The starting design is a 121-residue nanobody directed at a YdhG-like domain-containing protein. It is modelled against a largely helical face of the target, which it meets with all three complementarity-determining regions (CDRs).

Target sequence: MEVNKVTFNSIDEYISTFPPEVQEKLITIWQVIKEAAPEATEKISYQMSTFAFHGNLVHFAAYKNHIGFYPAPSGIEAFKEDIAQYKGAKGSVQFPLEQPLPYELISKIVKFRVAENENKAKNKKKKEK

Starting nanobody sequence: QVQLQESGGGVVGPGGSLRLACAFSGRTSDILKIAWFRQTPGEERDFVAAIFWRSGFTSYGDFVEGRFTITRDNAKNTVNLQMNFLKPEDTADYYCAATTLDRNYKRYTYWGQGTQVTVSS

Predicted starting complex, target first:
């Protein structure tokens, strides 16, 4: 059994491994994140799609019955009431595949994380001077 | 296979409005995203707006500045671009384009023939 041997070179390759209906949702989330964070870089890390902008920004992955979205604990806390209906943990929220995904909310969360990382980067540069 | 046809172009004064339509035919289940691009002679195409066919999620080019609205009509297999507060720099050929959920979903594989929009004083 070689569960840990599956690797991907890109988010495109990762998405291509799912059924078409799941692919469409993953591509939509990908585009939502790209629009909200146009300067973020993207990569794949062990079955998770990862965006970075002045550090890790957000991650997402598809599971059997849901999409896992990982906007860091600060993203979860900032949108706690907006995501209250969903299952989640300190740094994650689960969006059921059987329901329409909340793309507008995802966009807002990503924009919050962009601003947060940008501010932290600016504060580091001021401190280093 | 998907075929696209634009309509609604024309001549309008500055500050005016036009409504473009993109009608498409073929396999509706294959459509992922419909977008509008524009092109001035001698320049590269500019992204104007896009809409995901099933989810309705939209995006816009920066120069749109809230002046344009992209909408869809699933029953008529059309995507519309409402253009308000038009400026002379909006003068261009406007094209609709489609991405399908095949190996080319990051590229716009299907294109219409274009419709001319002229904004003149």
């Amino acid at each position: 059994m070689e569960v840990n041997k599956v690797t991907f070179n890109s988010i495109d390759e990762y998405i291509s491994t799912f059924p078409p209906e799941v692919q469409e949702k993953l591509i939509t989330i990908w585009q939502v994140i790209k629009e909200a964070a146009p300067e973020a870089t993207e990569k794949i890390s062990y079955q998770m799609s990862t965006f970075a902008f002045h550090g890790n920004l957000v991650h997402f992955a598809a599971y059997k019955n849901h999409i896992g979205f990982y906007p860091a604990p600060s993203g979860i806390e900032a949108f706690k009431e907006d995501i209250a209906q969903y299952k989640g943990a300190k740094g994650s929220v689960q969006f059921p595949l059987e329901q329409p995904l909340p793309y507008e909310l995802i966009s807002k969360i990503v924009k919050f994380r962009v601003a947060e990382n940008e501010n932290k980067a600016k504060n580091k540069k001021k401190k280093e001077k | 296979q998907v075929q696209l046809q634009e309509s609604g172009g024309g001549v309008v004064g500055p500050g005016g409005s036009l409504r473009l339509a993109c009608a498409f035919s073929g396999r509706t289940s294959d459509i992922l995203k419909i977008a509008w691009f524009r092109q001035t002679p001698g320049e590269e195409r500019d992204f104007v707006a896009a809409i995901f066919w099933r989810s309705g999620f939209t995006s816009y080019g920066d120069f749109v500045e809230g002046r344009f609205t992209i909408t869809r009509d699933n029953a008529k297999n059309t995507v519309n671009l409402q253009m308000n507060f038009l400026k002379p720099e909006d003068t261009a050929d406007y094209y609709c384009a489609a991405t399908t959920l095949d190996r080319n979903y990051k590229r716009y594989t299907y294109w219409g023939q274009g419709t001319q929009v002229t904004v003149s004083s």

All structures and effects on binding described here are computed, and none has been measured. Residues are numbered sequentially along each chain rather than by an antibody scheme.

In CDR1, L32 rests against target E24 and I27. In CDR2, F52 covers target T28 and Q31, R54 forms a salt bridge with target E24, S55 lies by target Y103, F57 meets target V32 and Y103, and S59 touches target E35. In CDR3, L101 contacts target P20, while Y105 sits against target I27 and W30 and hydrogen bonds to target D12. Binder K106 lies along target W30 and forms a salt bridge with target D12. Mutations are always in the nanobody, and each design is built from and compared with the parent, the best design so far.

The first design carries F57Y, at the CDR2 ring that contacts target V32 and Y103. It is expected to be a stronger binder and becomes the parent. Y57 keeps both contacts, reaches target T28 and hydrogen bonds to target E35. The likely benefit is that tyrosine preserves the ring's nonpolar packing while offering a hydroxyl to the neighboring carboxylate.

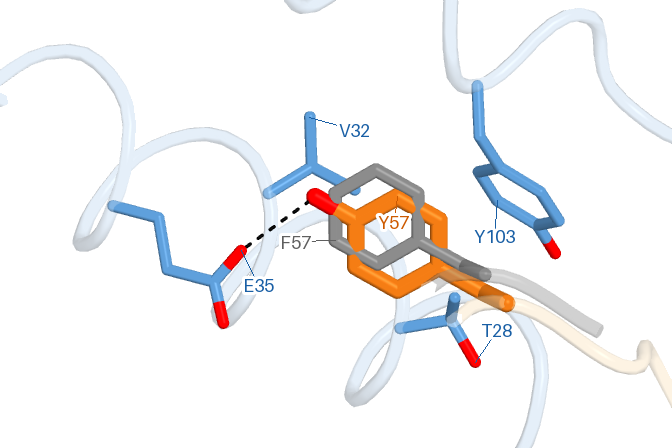
F57Y beside target T28, V32, E35 and Y103, with the old side chain in gray, the new one in orange and target residues in blue. In every panel, a dashed line is a polar contact in that particular model; only those that persist from model to model count as bonds in the text.

Y57I replaces that tyrosine, with its contacts to target T28, V32 and Y103 and its hydrogen bond to target E35. The expected result is a much weaker binder. No reliable binding position emerges, so the new contacts are unknown. Isoleucine is hydrophobic, but it probably lacks the reach and flat surface this site needs, and it has no hydroxyl.

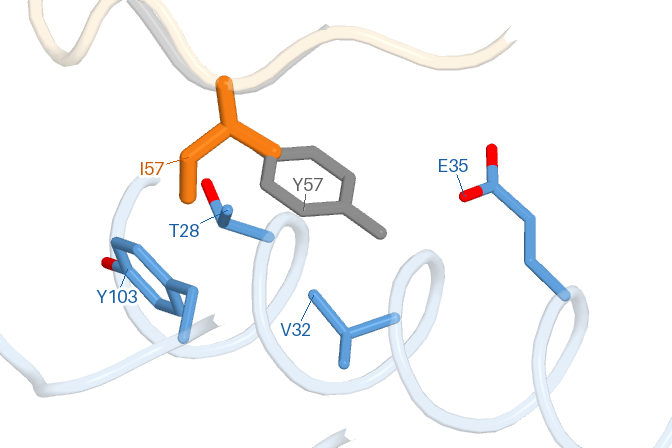
Y57I laid onto the parent's pose, with target T28, V32, E35 and Y103.

K33Y+K106R changes a CDR1 lysine that only grazes target Q31 and a CDR3 lysine that lies against target D12 and W30. This design is expected to bind far more weakly than the parent. Its placement on the target is uncertain. A bulky ring at position 33 might crowd the interface, but the two effects cannot be separated.

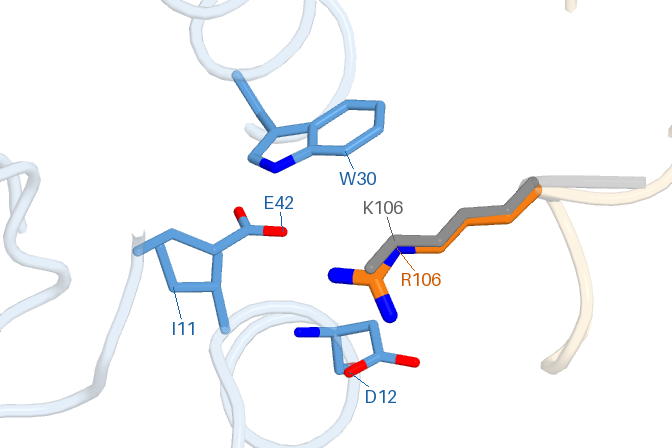
K106R laid onto the parent's pose, with target I11, D12, W30 and E42.

L101Y enlarges the CDR3 residue that touches target P20. A much weaker binder is predicted. Y101 contacts target Q23 and E24 instead of P20, and the backbone at binder R54 and S55 gains hydrogen bonds to target E24. Trading a nonpolar contact for polar neighbors may be costly, although the contacts alone do not explain so large a loss.

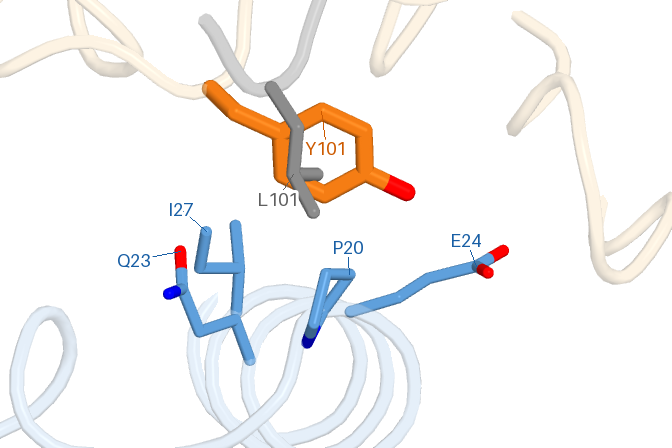
L101Y with target P20, Q23, E24 and I27.

S59T adds a methyl group to a CDR2 serine that, in the current parent, hydrogen bonds to target E35. The design is expected to be a weaker binder. T59 still touches target E35 but no longer makes the hydrogen bond, perhaps because the branched side chain holds its hydroxyl at a less suitable angle.

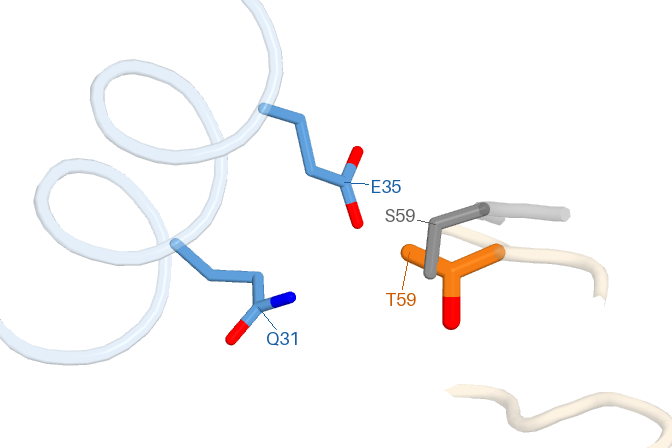
S59T with target Q31 and E35.

S55R+L101Y alters a serine in marginal contact with target T28 and Y103, together with the leucine at target P20. Predicted binding is again much weaker, and the complex has no dependable arrangement. L101Y is already strongly unfavorable alone, so the result says little about arginine at position 55, except that it does not rescue the design.

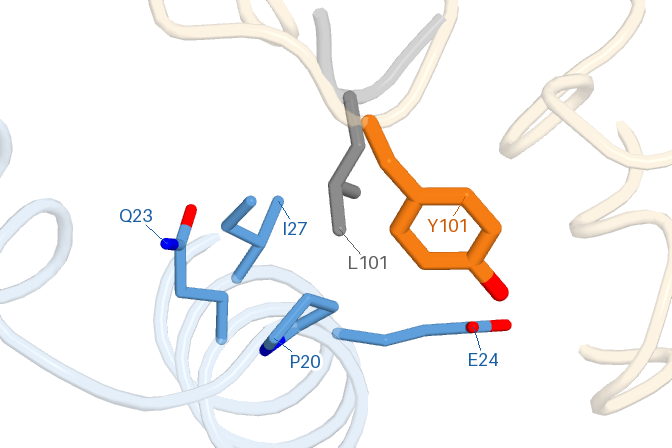
L101Y laid onto the parent's pose, with target P20, Q23, E24 and I27.

Y57F+Y105V changes two tyrosines. Binder Y57 spans target T28, V32 and Y103 and bonds to target E35, while binder Y105 now rests on target I27 and W30. The combination is expected to be a far weaker binder. It cannot be placed on the target with confidence. Losing the hydroxyl at 57 and the large ring at 105 could each contribute.

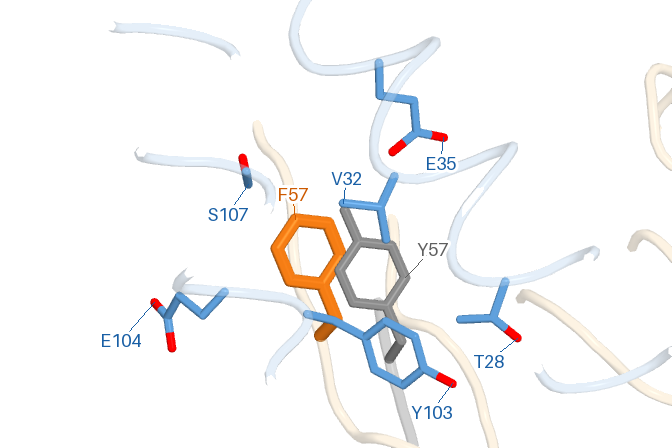
Y57F with target T28, V32, E35, Y103, E104 and S107.

S55N+Y105F changes the serine that skims target T28 and Y103 and the tyrosine against target I27 and W30. This pair is expected to make a stronger binder, and the design becomes the parent, retaining F57Y. N55 hydrogen bonds to target T28, and F105 contacts target D12 and I15 as well as I27 and W30. Binder R54 loses its salt bridge with target E24. The amide may supply a useful polar contact, and phenylalanine may settle better among mostly nonpolar neighbors, but neither mutation is tested alone.

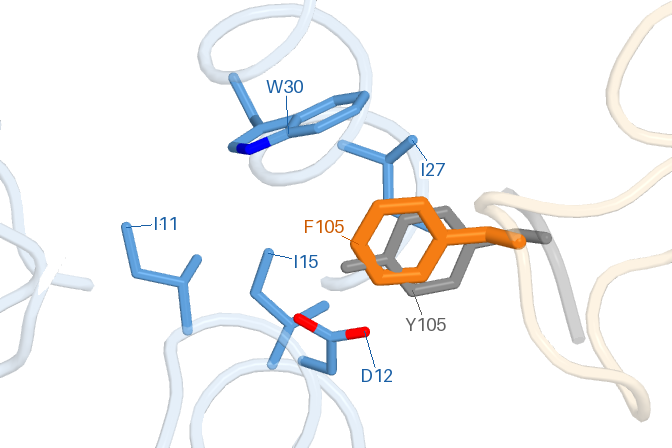
Y105F with target I11, D12, I15, I27 and W30.

F52T replaces the CDR2 ring that lies across target I27, T28 and Q31. The expectation is a much weaker binder. The nanobody adopts a different pose, in which T52 touches target T17. A small polar side chain presumably cannot cover the helix surface as the ring does, which suggests that F52 helps fix the original orientation.

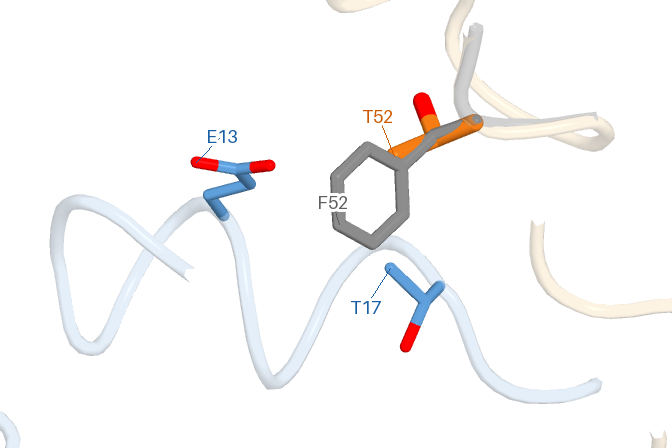
F52T with target E13 and T17, the old binder laid onto the new pose.

Y57I is next made in the new parent, where the tyrosine still contacts target T28, V32 and Y103 and bonds to target E35. Here too, the design is expected to be a much weaker binder, and no trustworthy pose is found. The mutations at 55 and 105 apparently do not make up for losing this side chain.

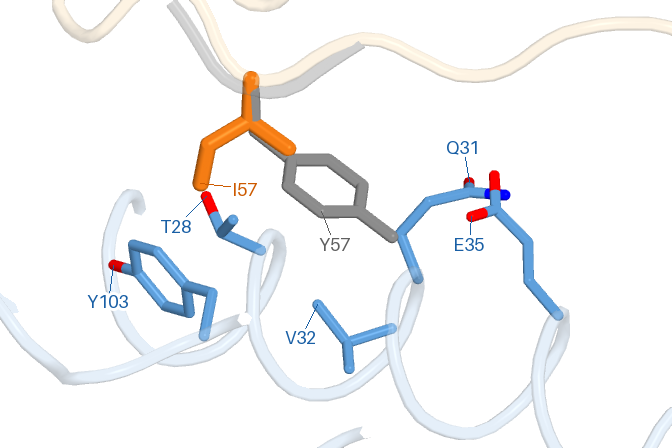
Y57I laid onto the parent's pose, with target T28, Q31, V32, E35 and Y103.

R54F+Y57P+F105V changes the arginine against target E24, the tyrosine at target T28, V32, E35 and Y103, and the phenylalanine at target D12, I15, I27 and W30. Far weaker binding is predicted, with the nanobody's position left unresolved. The design gives up a charge complementary to target E24 and both of these established rings, and proline may also distort the backbone. No single cause can be assigned.

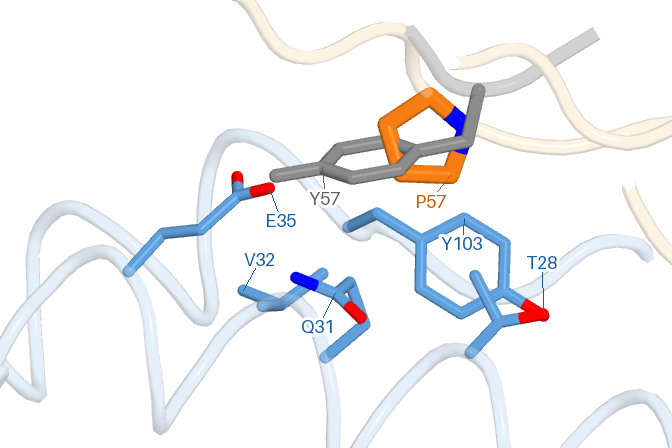
Y57P laid onto the parent's pose, with target T28, Q31, V32, E35 and Y103.

L32W+S59T alters the CDR1 leucine against target E24 and I27 and the serine bonded to target E35. This design is expected to be a much weaker binder. W32 keeps the leucine's partners and hydrogen bonds to target T28, but the pose shifts and T59 only brushes target E35. Binder R54 regains its salt bridge with target E24, and binder L101 reaches target E24 and I27. However, F52 leaves target I27, N55 loses its bond to target T28, and Y57 also loses touch with that threonine. The large indole may push CDR2 out of position, though S59T, unfavorable alone in the earlier parent, probably shares the cost.

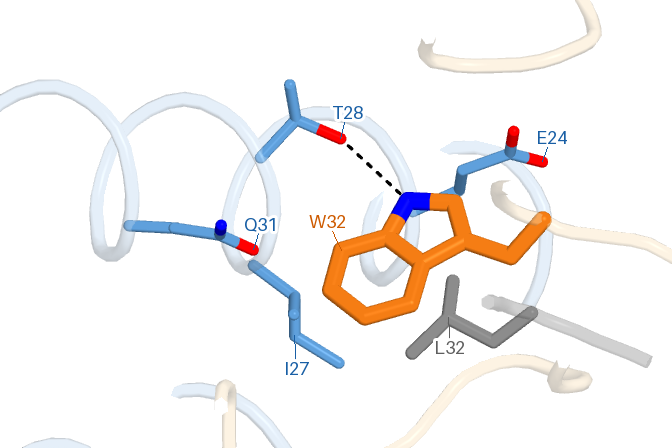
L32W with target E24, I27, T28 and Q31.

Y57L+S59G replaces both residues that hydrogen bond to target E35, including the ring against target T28, V32 and Y103. A far weaker binder is expected. The modelling does not settle on a credible complex. Neither new side chain can bond to the carboxylate, and glycine may loosen this part of the nanobody.

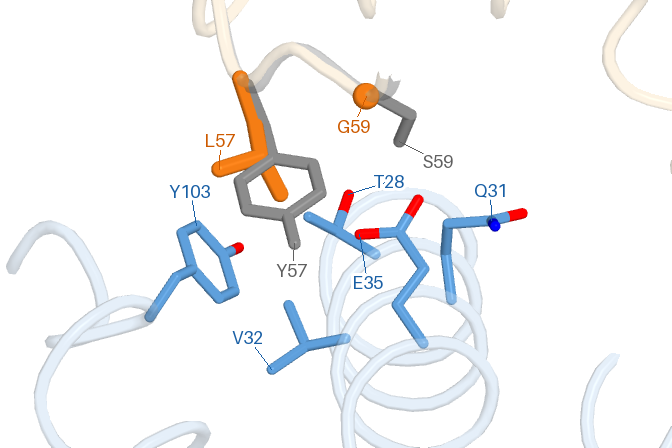
Y57L+S59G laid onto the parent's pose, with target T28, Q31, V32, E35 and Y103.

F52L+K106R+R107K changes the ring over target I27, T28 and Q31 and two basic CDR3 residues. Binder K106 lies against target D12 and W30 and forms salt bridges with target D12 and E42, whereas binder R107 has no persistent target contact. The design is expected to be a much weaker binder, and its binding geometry remains uncertain. Since both basic substitutions preserve charge and F52T is also poorly tolerated, loss of the ring at 52 is a plausible but unproven cause.

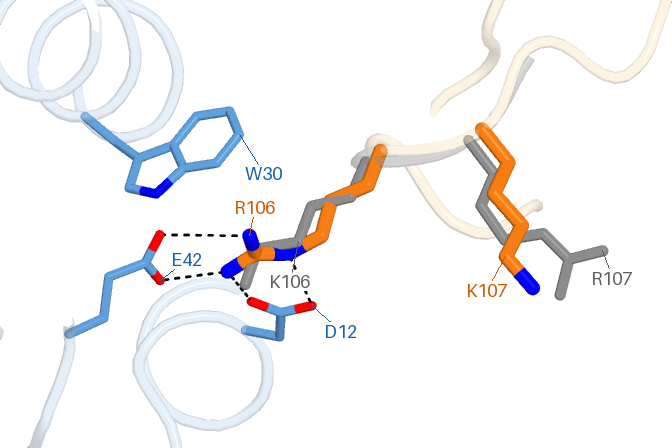
K106R+R107K with target D12, W30 and E42.

Y57F on its own removes only the hydroxyl from the residue that contacts target T28, V32 and Y103 and bonds to target E35. The reversion is expected to be a much weaker binder. F57 touches target T28, Q31 and V32, but both the E35 hydrogen bond and the Y103 contact are gone. Together with the first design, this suggests that a ring is not enough, and that the hydroxyl both bonds to the target and positions the ring.

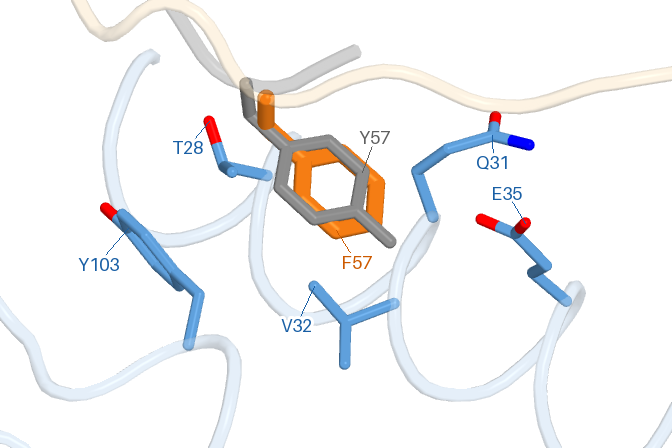
Y57F with target T28, Q31, V32, E35 and Y103.

D30N+N55T+K106R changes a CDR1 aspartate with no lasting target contact, the asparagine bonded to target T28, and the lysine that rests on target W30 and pairs with target D12 and E42. It is expected to be a stronger binder and becomes the parent. N30 remains out of steady contact. T55 keeps the hydrogen bond to target T28 and fits against target E24, K25, T28 and Y103, while binder R54 recovers its salt bridge with target E24. R106 preserves the lysine's contacts and salt bridges, although it comes close to the like-charged target K34.

The closer fit of T55 may help, as may removing a negative charge from a nanobody that faces several acidic residues, but the contributions are not isolated. K106R is tolerated in this context, so it need not be the cause of the two earlier losses in which it appears.

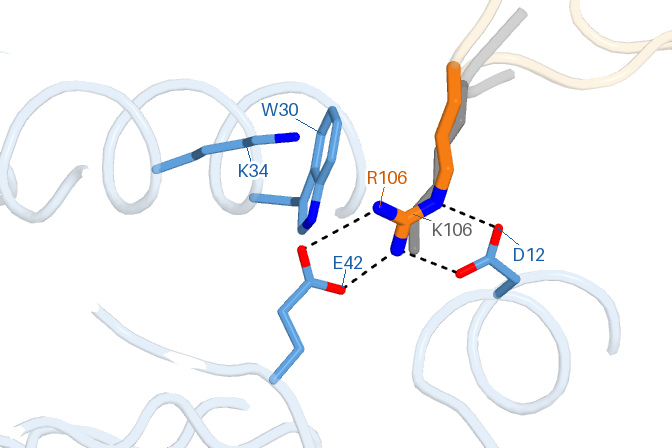
K106R with target D12, W30, K34 and E42.

This last design is the best overall. It carries D30N+S55T+F57Y+Y105F+K106R relative to the start, has a confidently predicted interface and is expected to be a much stronger binder than the starting nanobody.

Final nanobody sequence: QVQLQESGGGVVGPGGSLRLACAFSGRTSNILKIAWFRQTPGEERDFVAAIFWRTGYTSYGDFVEGRFTITRDNAKNTVNLQMNFLKPEDTADYYCAATTLDRNFRRYTYWGQGTQVTVSS

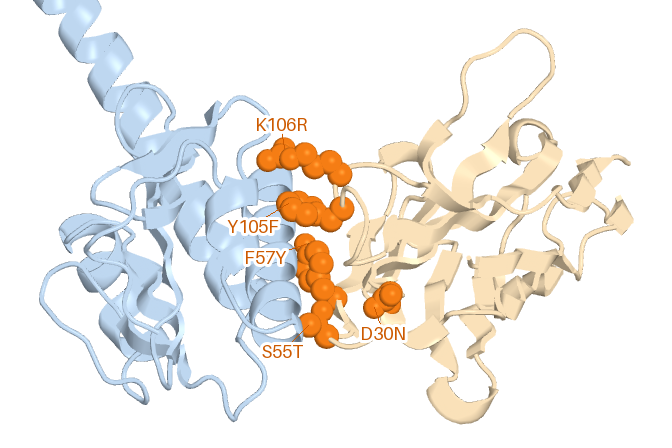
The final complex, with the target in pale blue, the nanobody in pale orange and the side chains that differ from the start as orange spheres.

Against this target, the predictions favor aromatic side chains on the helical face, supported by well-placed hydrogen bonds. The clearest preference is for tyrosine at binder position 57, with its ring against target T28, V32 and Y103 and its hydroxyl at target E35. They also favor phenylalanine at 52 over target I27, T28 and Q31, serine at 59 to bond with target E35, and leucine at 101 by target P20.

With less direct evidence, they favor phenylalanine at binder position 105 against target I27 and W30, a compact hydrogen-bonding residue such as threonine at 55 by target T28, and leucine at 32 against target E24 and I27. In the best model, arginines at binder positions 54 and 106 complement target E24 and the target D12 and E42 pair, respectively, and binder K33 bonds to target Q31. The predictions argue against losing the hydroxyl or ring at 57, shrinking 52, branching at 59 and placing tyrosine at 101. Bulky rings at 32 or 33 and valine at 105 also warrant caution, although they appear only alongside other mutations.